The target is the major sperm protein of Trichinella.

Target sequence: MKPWGMDGTFNVNLVCGILFARTVVVMAESEIPGAHDVLLQPGLRVSFNAPFTTRQQTMMRLHNKSEKPIMWVVKSNLGKKITINPCSGVLEPNSAVNIHLVLFPFNYSKGPEERLTIETAVILPLMEKKFDQDFLQICEILNRIPISIHYNF

Starting binder sequence: SEAREEAQKQILIIAFRYLVLVQKKAGTSLREFLRQFAREPEYLAFLPPDIAREVARRIQELADREDLSDDELMERAERALLEGLEEAQRRARQ

The two are predicted to dock like this:
């Protein structure tokens, strides 16, 4: 017999059930983090300066103002023009992360609207505290924060 | 309050979807997980016993229907859970 049980699969469902029910009960007294619980500095706009012949760097600071851990990701429609580092992660309650953006040289032309989007989801007590893209794909994402790209000429 | 009740519904669904994802990654089909979910009373311990039994019964019936796709199973399982929670919330307001 194993140290913690006869068949590990049986004990897994009992433990998962207890954690699941407790999560539903305990979290009912709490607010799920919303758009107001996430702050982006300096704002919802990222600017780059012409000419676009050398790479440029800038930074965003993402704050988790809530009492709950969150997972987050930055999505982009700029393709290979931009790198985002880090592009995803976890933010503990009342913590922040610096997100570094690098815009590479490119030939400017008018085109479709360019944007970044920060997506966040709450991390519940039963969950492993890590970023999980598969989870974001199957759940209702709790926050989407659009960020405009502005080019100064 | 209504805000707390809405938050509880959201938490229920998020937690349920997380468990389904974890089971899928471990190789457990949605149908098999639903059977396990219905059999283990602790999953529904947050509900009054009579409501918990009815929700478990509905989820077991869903798992036994071989004509439903995984998407249909998931949608109907979530509905059963939400309806059970909503009934429990109505009862608590009385």

All structures and binding outcomes described here are computed predictions, and none has been measured in an assay.

## Mutant 1: Gln23Met and Asp67Glu

With Gln23Met and Asp67Glu in the binder, affinity for the target will probably stay put. Gln23, in helix 1, has no stable contact with the target, and methionine only grazes target Cys16. Loop position 67 stays out of the interface with either acidic side chain. The starting design remains the parent, the best design so far and the basis of the next mutant.

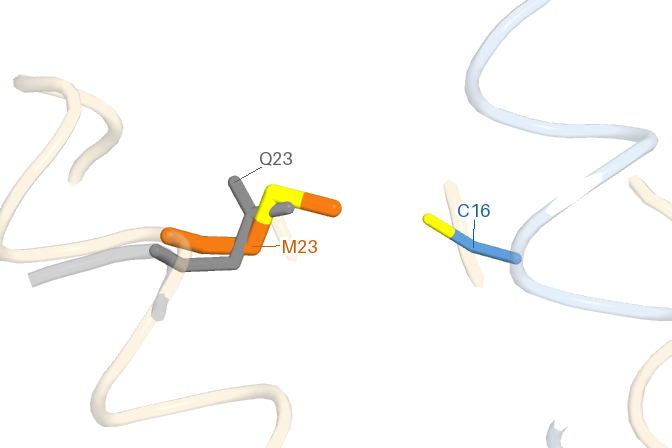
Gln23Met beside target Cys16, with the old side chain in gray, the new one in orange and the target in blue. In every panel, a dashed line is a polar contact in that particular model; the description keeps to bonds found in a majority of the models.

## Mutant 2: Leu62Ile

The Leu62Ile mutant is predicted to behave as a binder equivalent to the parent. Position 62 lies in helix 3, where neither isomer engages the target, so the exchange presumably matters little to the interface. It is not retained.

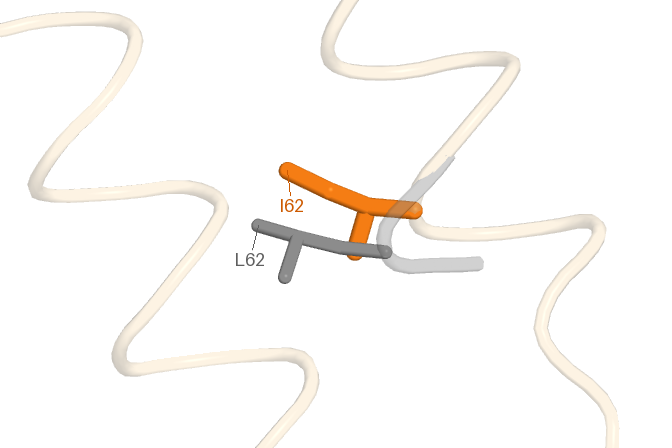
Leu62Ile, with no target residue near enough to be drawn.

## Mutant 3: Tyr43His

In terms of predicted binding, Tyr43His makes the binder inferior to the parent. From its loop, Tyr43 hydrogen-bonds to target Asn13 and lies along a target helix at Asn13, Cys16, Gly17 and Phe20. Histidine keeps only Gly17, while binder Arg4 and Leu19 pick up target Ala28 and Cys16, respectively. Poorer coverage of this part of the target may contribute, although this mutant does not show that tyrosine itself is required. The parent is kept.

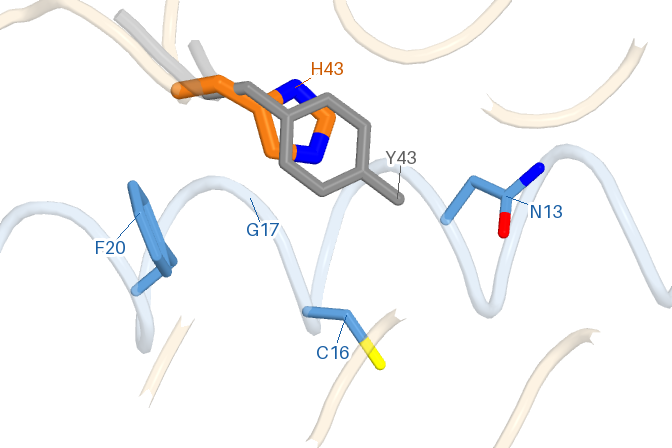
Tyr43His with target Asn13, Cys16, Gly17 and Phe20.

## Mutant 4: Arg17Gln and Leu19Phe

Summed up briefly, the prediction for Arg17Gln with Leu19Phe is far worse. Both positions lie in helix 1. Arg17 rests against target Ile138, whereas glutamine spans Ile138 to Glu140 and hydrogen-bonds to their backbone. Phenylalanine keeps the leucine's contacts with target Phe20 and Leu126, adding Cys16 and the target's own Leu19.

Elsewhere, helix 1 loses contacts with target Thr23 and Val24, and like charges approach each other: binder Lys25 nears target Lys130, and binder Glu78 nears target Glu140. This suggests that the binder sits less favorably despite its local gains, but neither replacement can be blamed alone. Both are dropped.

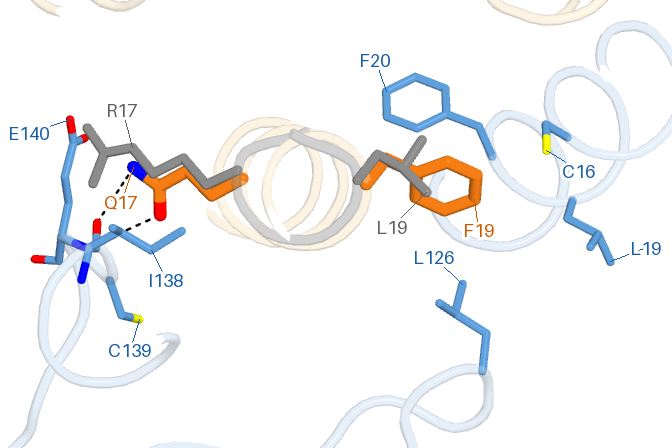
Arg17Gln and Leu19Phe with target Cys16, Leu19, Phe20, Leu126 and Ile138 to Glu140.

## Mutant 5: Ile11Gln

Predicted affinity after Ile11Gln is reduced. In helix 1, Ile11 fits against a largely nonpolar patch formed by target Thr23, Met27 and Ile32, of which glutamine retains only Met27. Binder Ile14 and Leu21 also lose target Phe135 and Ile138, respectively, though binder Tyr18 gains Ile138. A polar amide probably suits this patch less well than a branched hydrocarbon, and Ile11 stays.

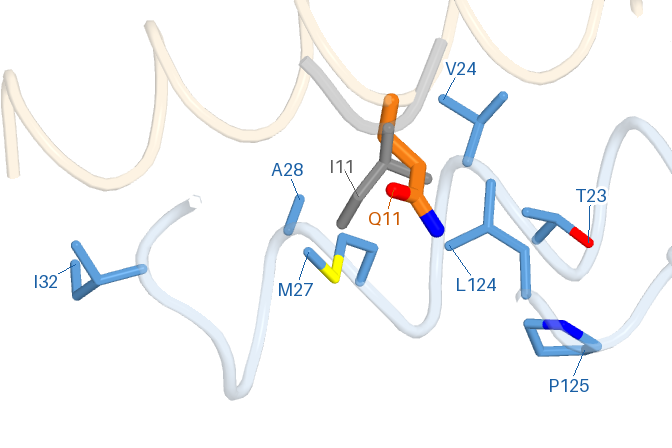
Ile11Gln among target residues including Thr23, Met27, Ile32 and Leu124.

## Mutant 6: Arg4Leu and Tyr43Gly

With Arg4Leu and Tyr43Gly, modelled binding suffers. Position 4, in helix 1, only brushes the target around Ala28 with either residue. Glycine at 43 gives up the hydrogen bond to target Asn13 and makes only glancing contact with that helix, while nearby binder Glu40 and Glu42 lose target Leu14 and Gly17, respectively. A barer, more flexible loop is a plausible cause, although the replacements are not tested separately. Neither is kept.

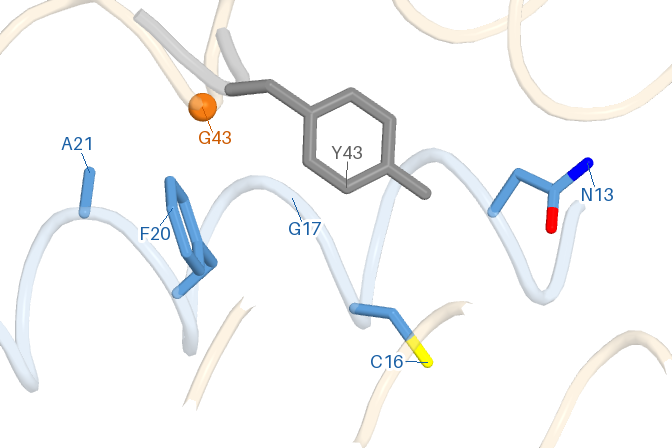
Tyr43Gly with target Asn13, Cys16, Gly17, Phe20 and Ala21.

## Mutant 7: Gln8Ala and Gln10Lys

With Gln8Ala and Gln10Lys, affinity for the target is expected to increase. Both lie in helix 1. Gln8 leans on target Val24 and Ala28, whereas alanine scarcely reaches Ala28. At position 10, contact moves from target Ile32 to Ile141. Removing an amide from a nonpolar surface could help, as could placing a positive charge near target Glu140, but the credit cannot be divided. This mutant becomes the parent.

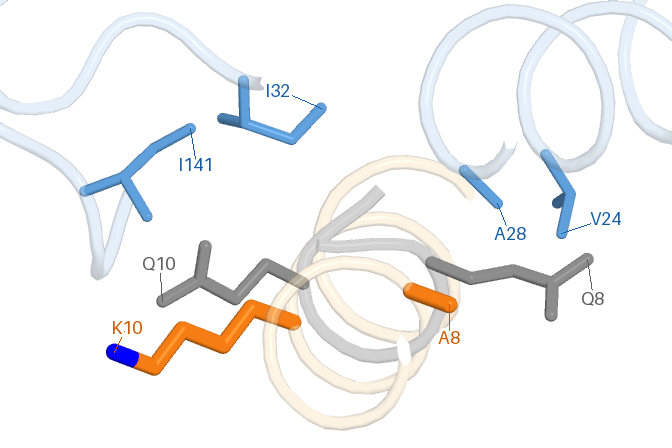
Gln8Ala and Gln10Lys with target Val24, Ala28, Ile32 and Ile141.

## Mutant 8: Lys10Phe

The Lys10Phe mutant is modelled as a compromised binder relative to the new parent. Phenylalanine preserves the contact with target Ile141 and adds Ile32, so the contacts alone do not explain the decline. A flexible, positively charged side chain may be better suited to the neighborhood of target Glu140. Lys10 is retained.

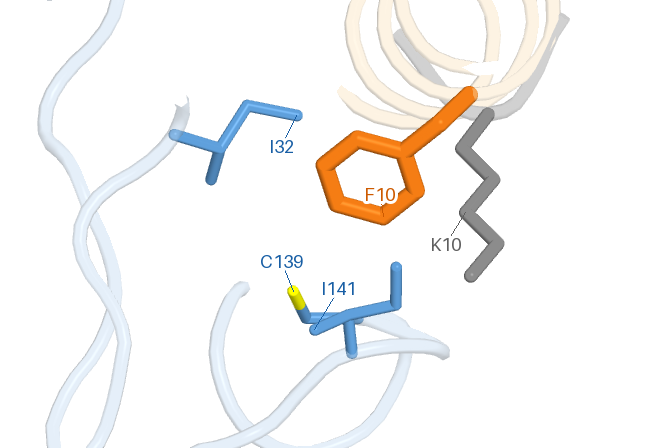
Lys10Phe with target Ile32, Cys139 and Ile141.

## Mutant 9: Arg17Ile and Ala45Ile

In computed binding, Arg17Ile with Ala45Ile makes the binder far inferior to the parent. In this parent, Arg17 forms a salt bridge with target Glu140. Isoleucine cannot, and meets target Ile138 instead, while binder Lys10 loses target Ile141. Loop position 45 only skims target Ala21 before and after. The lost charge pair is a likely contributor, but a cost from Ala45Ile cannot be excluded. Both are discarded.

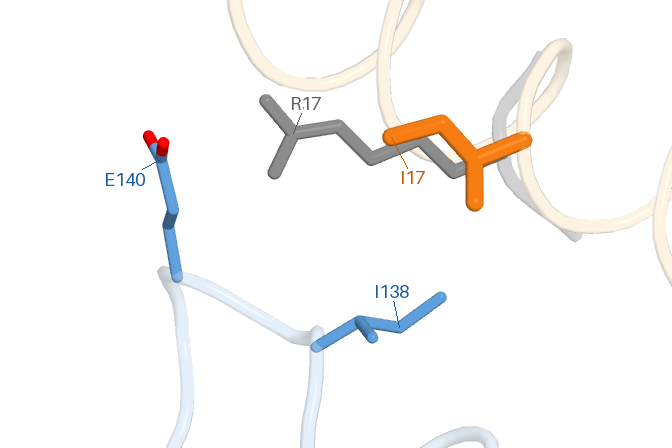
Arg17Ile with target Ile138 and Glu140.

## Mutant 10: Tyr18Met

In short, the predicted outcome of Tyr18Met is much worse. Tyr18, in helix 1, nestles against target Leu126, Met127 and Phe135 and hydrogen-bonds to the backbone of Glu128. Methionine reaches Met127, Phe135 and Ile138 but forfeits Leu126 and the hydrogen bond. The losses spread, as binder Lys10 and Ile14 part from target Ile141, and Ile14 also from Phe135. The ring and its hydroxyl appear to anchor this stretch of the helix, and Tyr18 stays.

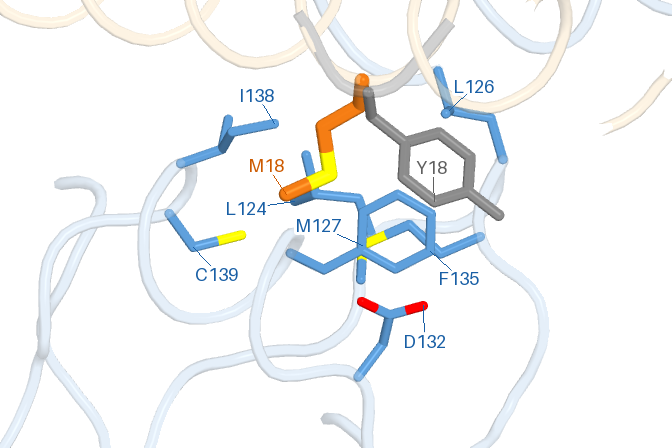
Tyr18Met among target residues including Leu126, Met127, Phe135 and Ile138.

## Mutant 11: Arg17Trp

After Arg17Trp, computed affinity is reduced. Like isoleucine, tryptophan trades the salt bridge with target Glu140 for contact with Ile138. Because this replacement comes alone, it gives more direct support to the inference that nonpolar bulk is a poor substitute for arginine here. The parent is unchanged.

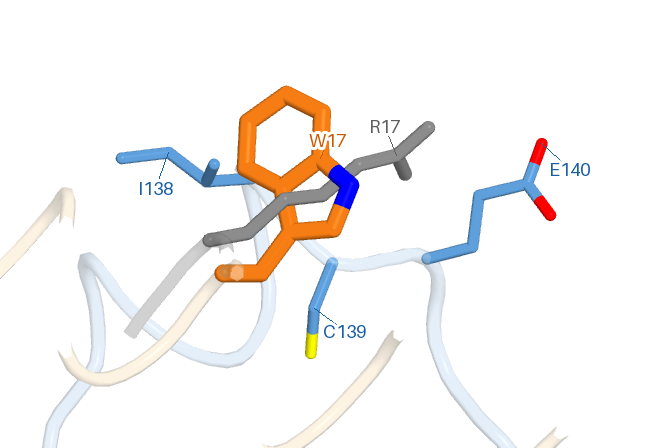
Arg17Trp with target Ile138, Cys139 and Glu140.

## Mutant 12: Ala8Pro

As for Ala8Pro, predicted binding is essentially unaffected. Proline sits more closely against target Ala28 than alanine does. Binder Phe46 loses target Phe20, and binder Gln36 exchanges its packing against target Asn13 for a backbone hydrogen bond. Proline often strains a helix, but no net cost is apparent here. Ala8 is kept.

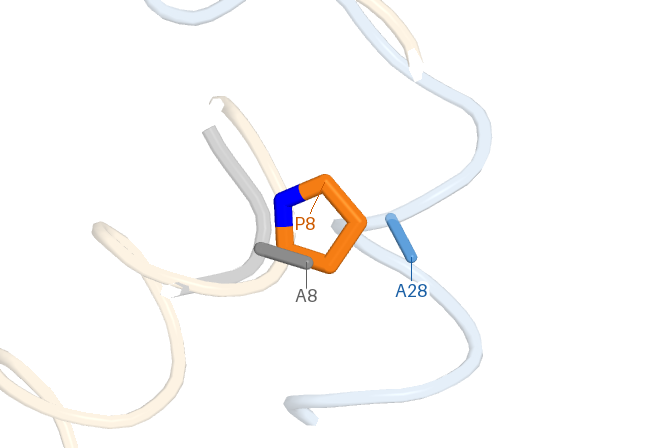
Ala8Pro beside target Ala28.

## Mutant 13: Ile14Thr

With Ile14Thr, affinity for the target is predicted to rise. Ile14, in helix 1, contacts target Leu124, Phe135, Cys139 and Ile141. Threonine keeps all but Leu124 and adds a hydrogen bond to the backbone of Glu140. Binder Ile11 takes over from Lys10 in touching Ile141, and binder Leu21 loses target Ile138. The site seems to favor a smaller side chain whose hydroxyl can pair with the backbone of the target loop. Thr14 is carried forward.

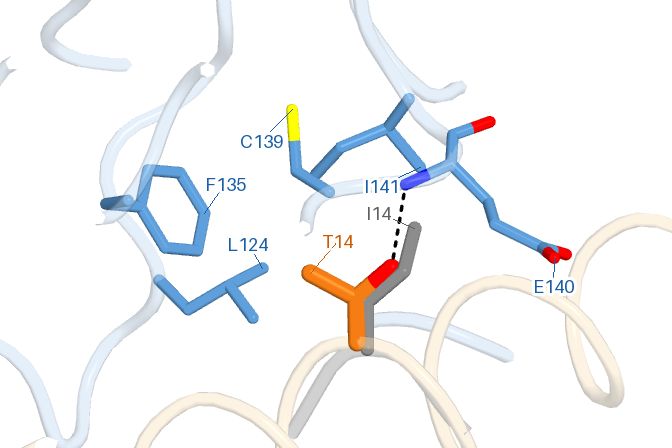
Ile14Thr with target Leu124, Phe135, Cys139, Glu140 and Ile141.

## Mutant 14: Lys10Arg

The Lys10Arg mutant is expected to bind much like the parent. Lys10 now lies just at the edge of target Glu140 and Ile141. Arginine makes fuller contact with Glu140, while binder Ile11 loses Ile141. The result is consistent with either positive side chain serving here, and lysine remains.

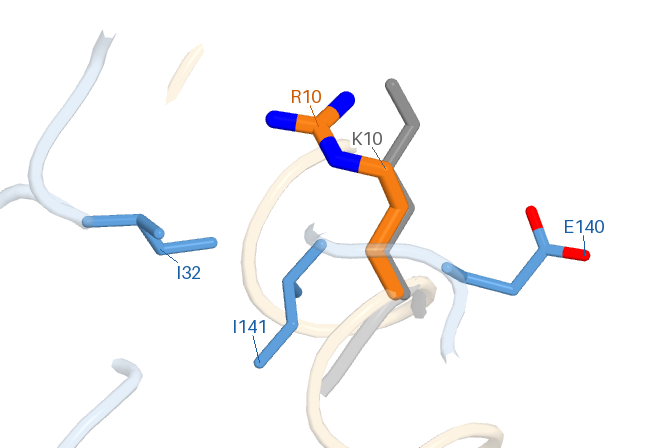
Lys10Arg with target Ile32, Glu140 and Ile141.

## Mutant 15: Asp67Glu

In modelled binding, Asp67Glu alone leaves the binder on par with the parent. As in mutant 1, this loop position keeps its charge and has no lasting contact with the target. Binder Gln36 shifts from packing against target Asn13 to a backbone hydrogen bond, without evident consequence. The replacement is not adopted.

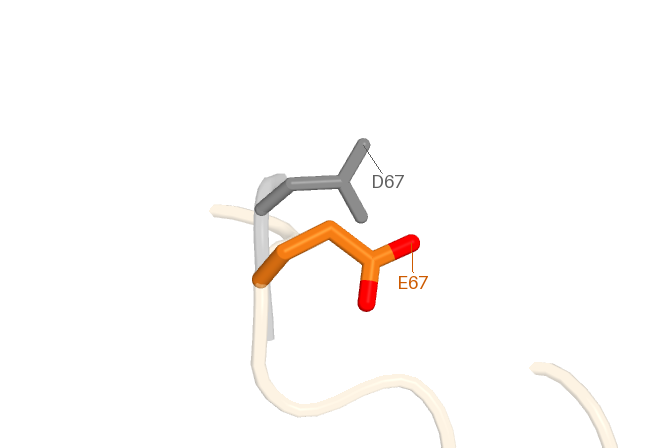
Asp67Glu, with no target residue close enough to appear.

## Mutant 16: Tyr43Thr

In a word, the prediction for Tyr43Thr is neutral. Threonine loses the hydrogen bond to target Asn13 and touches only Gly17, just as histidine does, so contacts at this position do not explain their different outcomes. Binder Gln36 also loosens against Asn13, but binder Leu19 gains target Cys16, and binder Val22 and Gln23 gain target Phe10. These gains may compensate, and the parent has also changed since mutant 3. Tyr43 is retained.

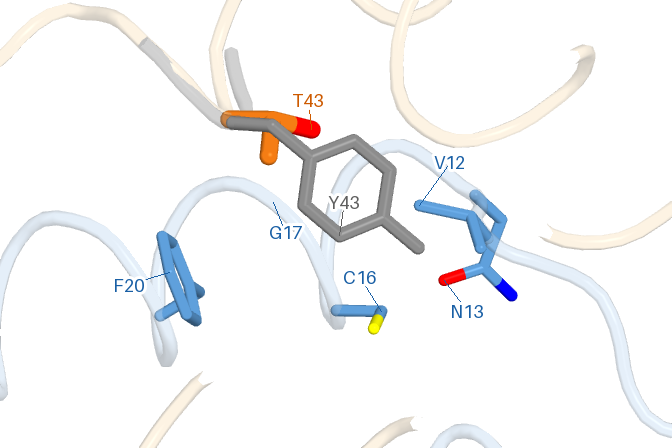
Tyr43Thr with target Val12, Asn13, Cys16, Gly17 and Phe20.

## Mutant 17: Glu40Arg and Glu42Phe

Expected affinity after Glu40Arg and Glu42Phe is greatly reduced. In the parent's loop, Glu40 lies against target Asn13 and Leu14, and Glu42 against Leu14, Gly17 and Ile18. Arginine leaves the interface, while phenylalanine shifts to Asn13, Leu14 and Gly17. Binder Tyr43 and Gln36 both lose packing against Asn13, and Tyr43 its hydrogen bond as well. Together the replacements appear to unseat the loop, though their separate effects are unknown. Neither is kept.

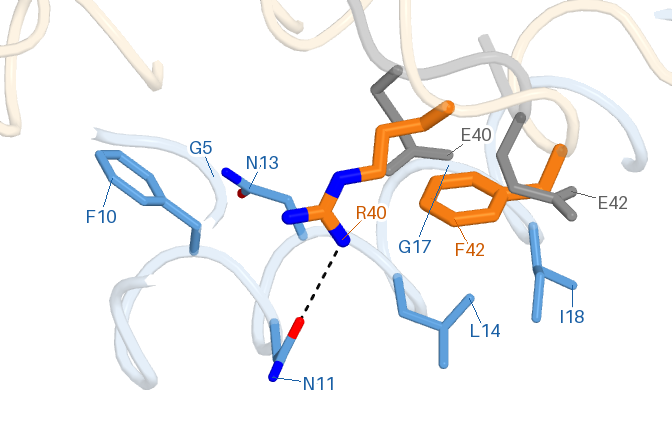
Glu40Arg and Glu42Phe with target residues including Asn13, Leu14, Gly17 and Ile18.

## Mutant 18: Thr14Ser and Leu62Ile

With Thr14Ser and Leu62Ile, predicted binding improves. Serine preserves threonine's contacts with target Phe135, Cys139 and Ile141 and its hydrogen bond to the Glu140 backbone. Position 62 remains away from the target, and binder Lys25 loses a salt bridge with target Asp132 and its packing against Asp134, so the contacts do not account for the gain. The neutral result for Leu62Ile in mutant 2 points tentatively to serine, which may fit more easily without a methyl group, but that comparison involves a different parent. Both replacements are carried forward.

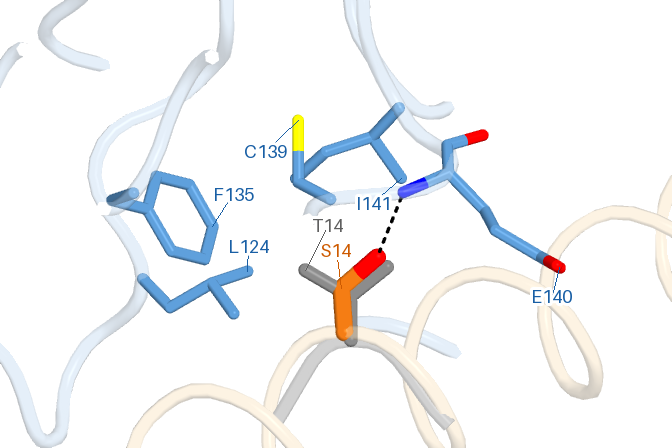
Thr14Ser with target Leu124, Phe135, Cys139, Glu140 and Ile141.

## What the target asks of a binder

The best design overall is mutant 18, which differs from the start by Gln8Ala, Gln10Lys, Ile14Ser and Leu62Ile. It ranks far above the starting design in predicted binding, and its interface is modelled with confidence.

Final binder sequence: SEAREEAAKKILISAFRYLVLVQKKAGTSLREFLRQFAREPEYLAFLPPDIAREVARRIQEIADREDLSDDELMERAERALLEGLEEAQRRARQ

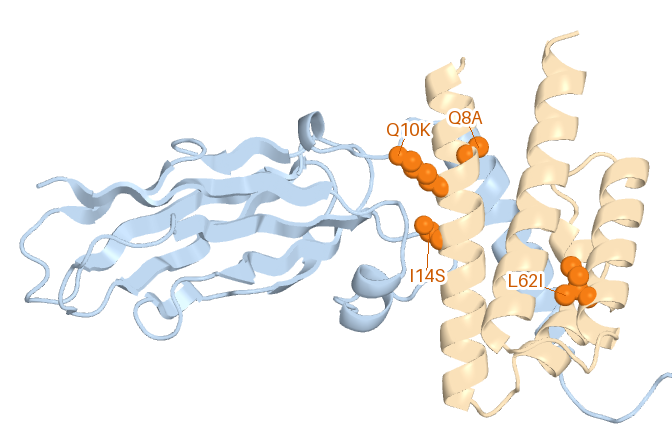
The final complex, with the target in pale blue, the binder in pale orange and the side chains that differ from the start as orange spheres.

The predictions favor a binder whose helix 1 presents a nonpolar face to the target. Binder Ile11 covers target Met27, Ile32, Leu124 and Ile141, while binder Leu12, Ala15, Phe16 and Leu19 gather around target Phe20, joined from outside the helix by Phe37 and Phe46. Tyrosine is strongly preferred to methionine at binder position 18, against target Leu126, Met127 and Phe135.

Near target Glu140, the preference turns polar: a small hydroxyl-bearing residue at binder position 14 to bond with the backbone, and arginine at 17 to form a salt bridge. Lysine or arginine serves at 10, and a compact residue such as alanine suffices at 8. Along the target helix from Asn13 to Phe20, the favored binder loop keeps Glu40 and Glu42, with tyrosine at 43, although threonine is tolerated there.

The predictions argue against glutamine at binder position 11, phenylalanine at 10, tryptophan at 17, methionine at 18 and histidine at 43. They also disfavor the paired replacements that remove Arg17, put glycine at 43 or exchange both loop glutamates. Conservative changes at 62 and 67 do little on their own. Added bulk and extra contacts are no reliable guide on this target, where the better designs appear to match each side chain's size and polarity to the surface it faces.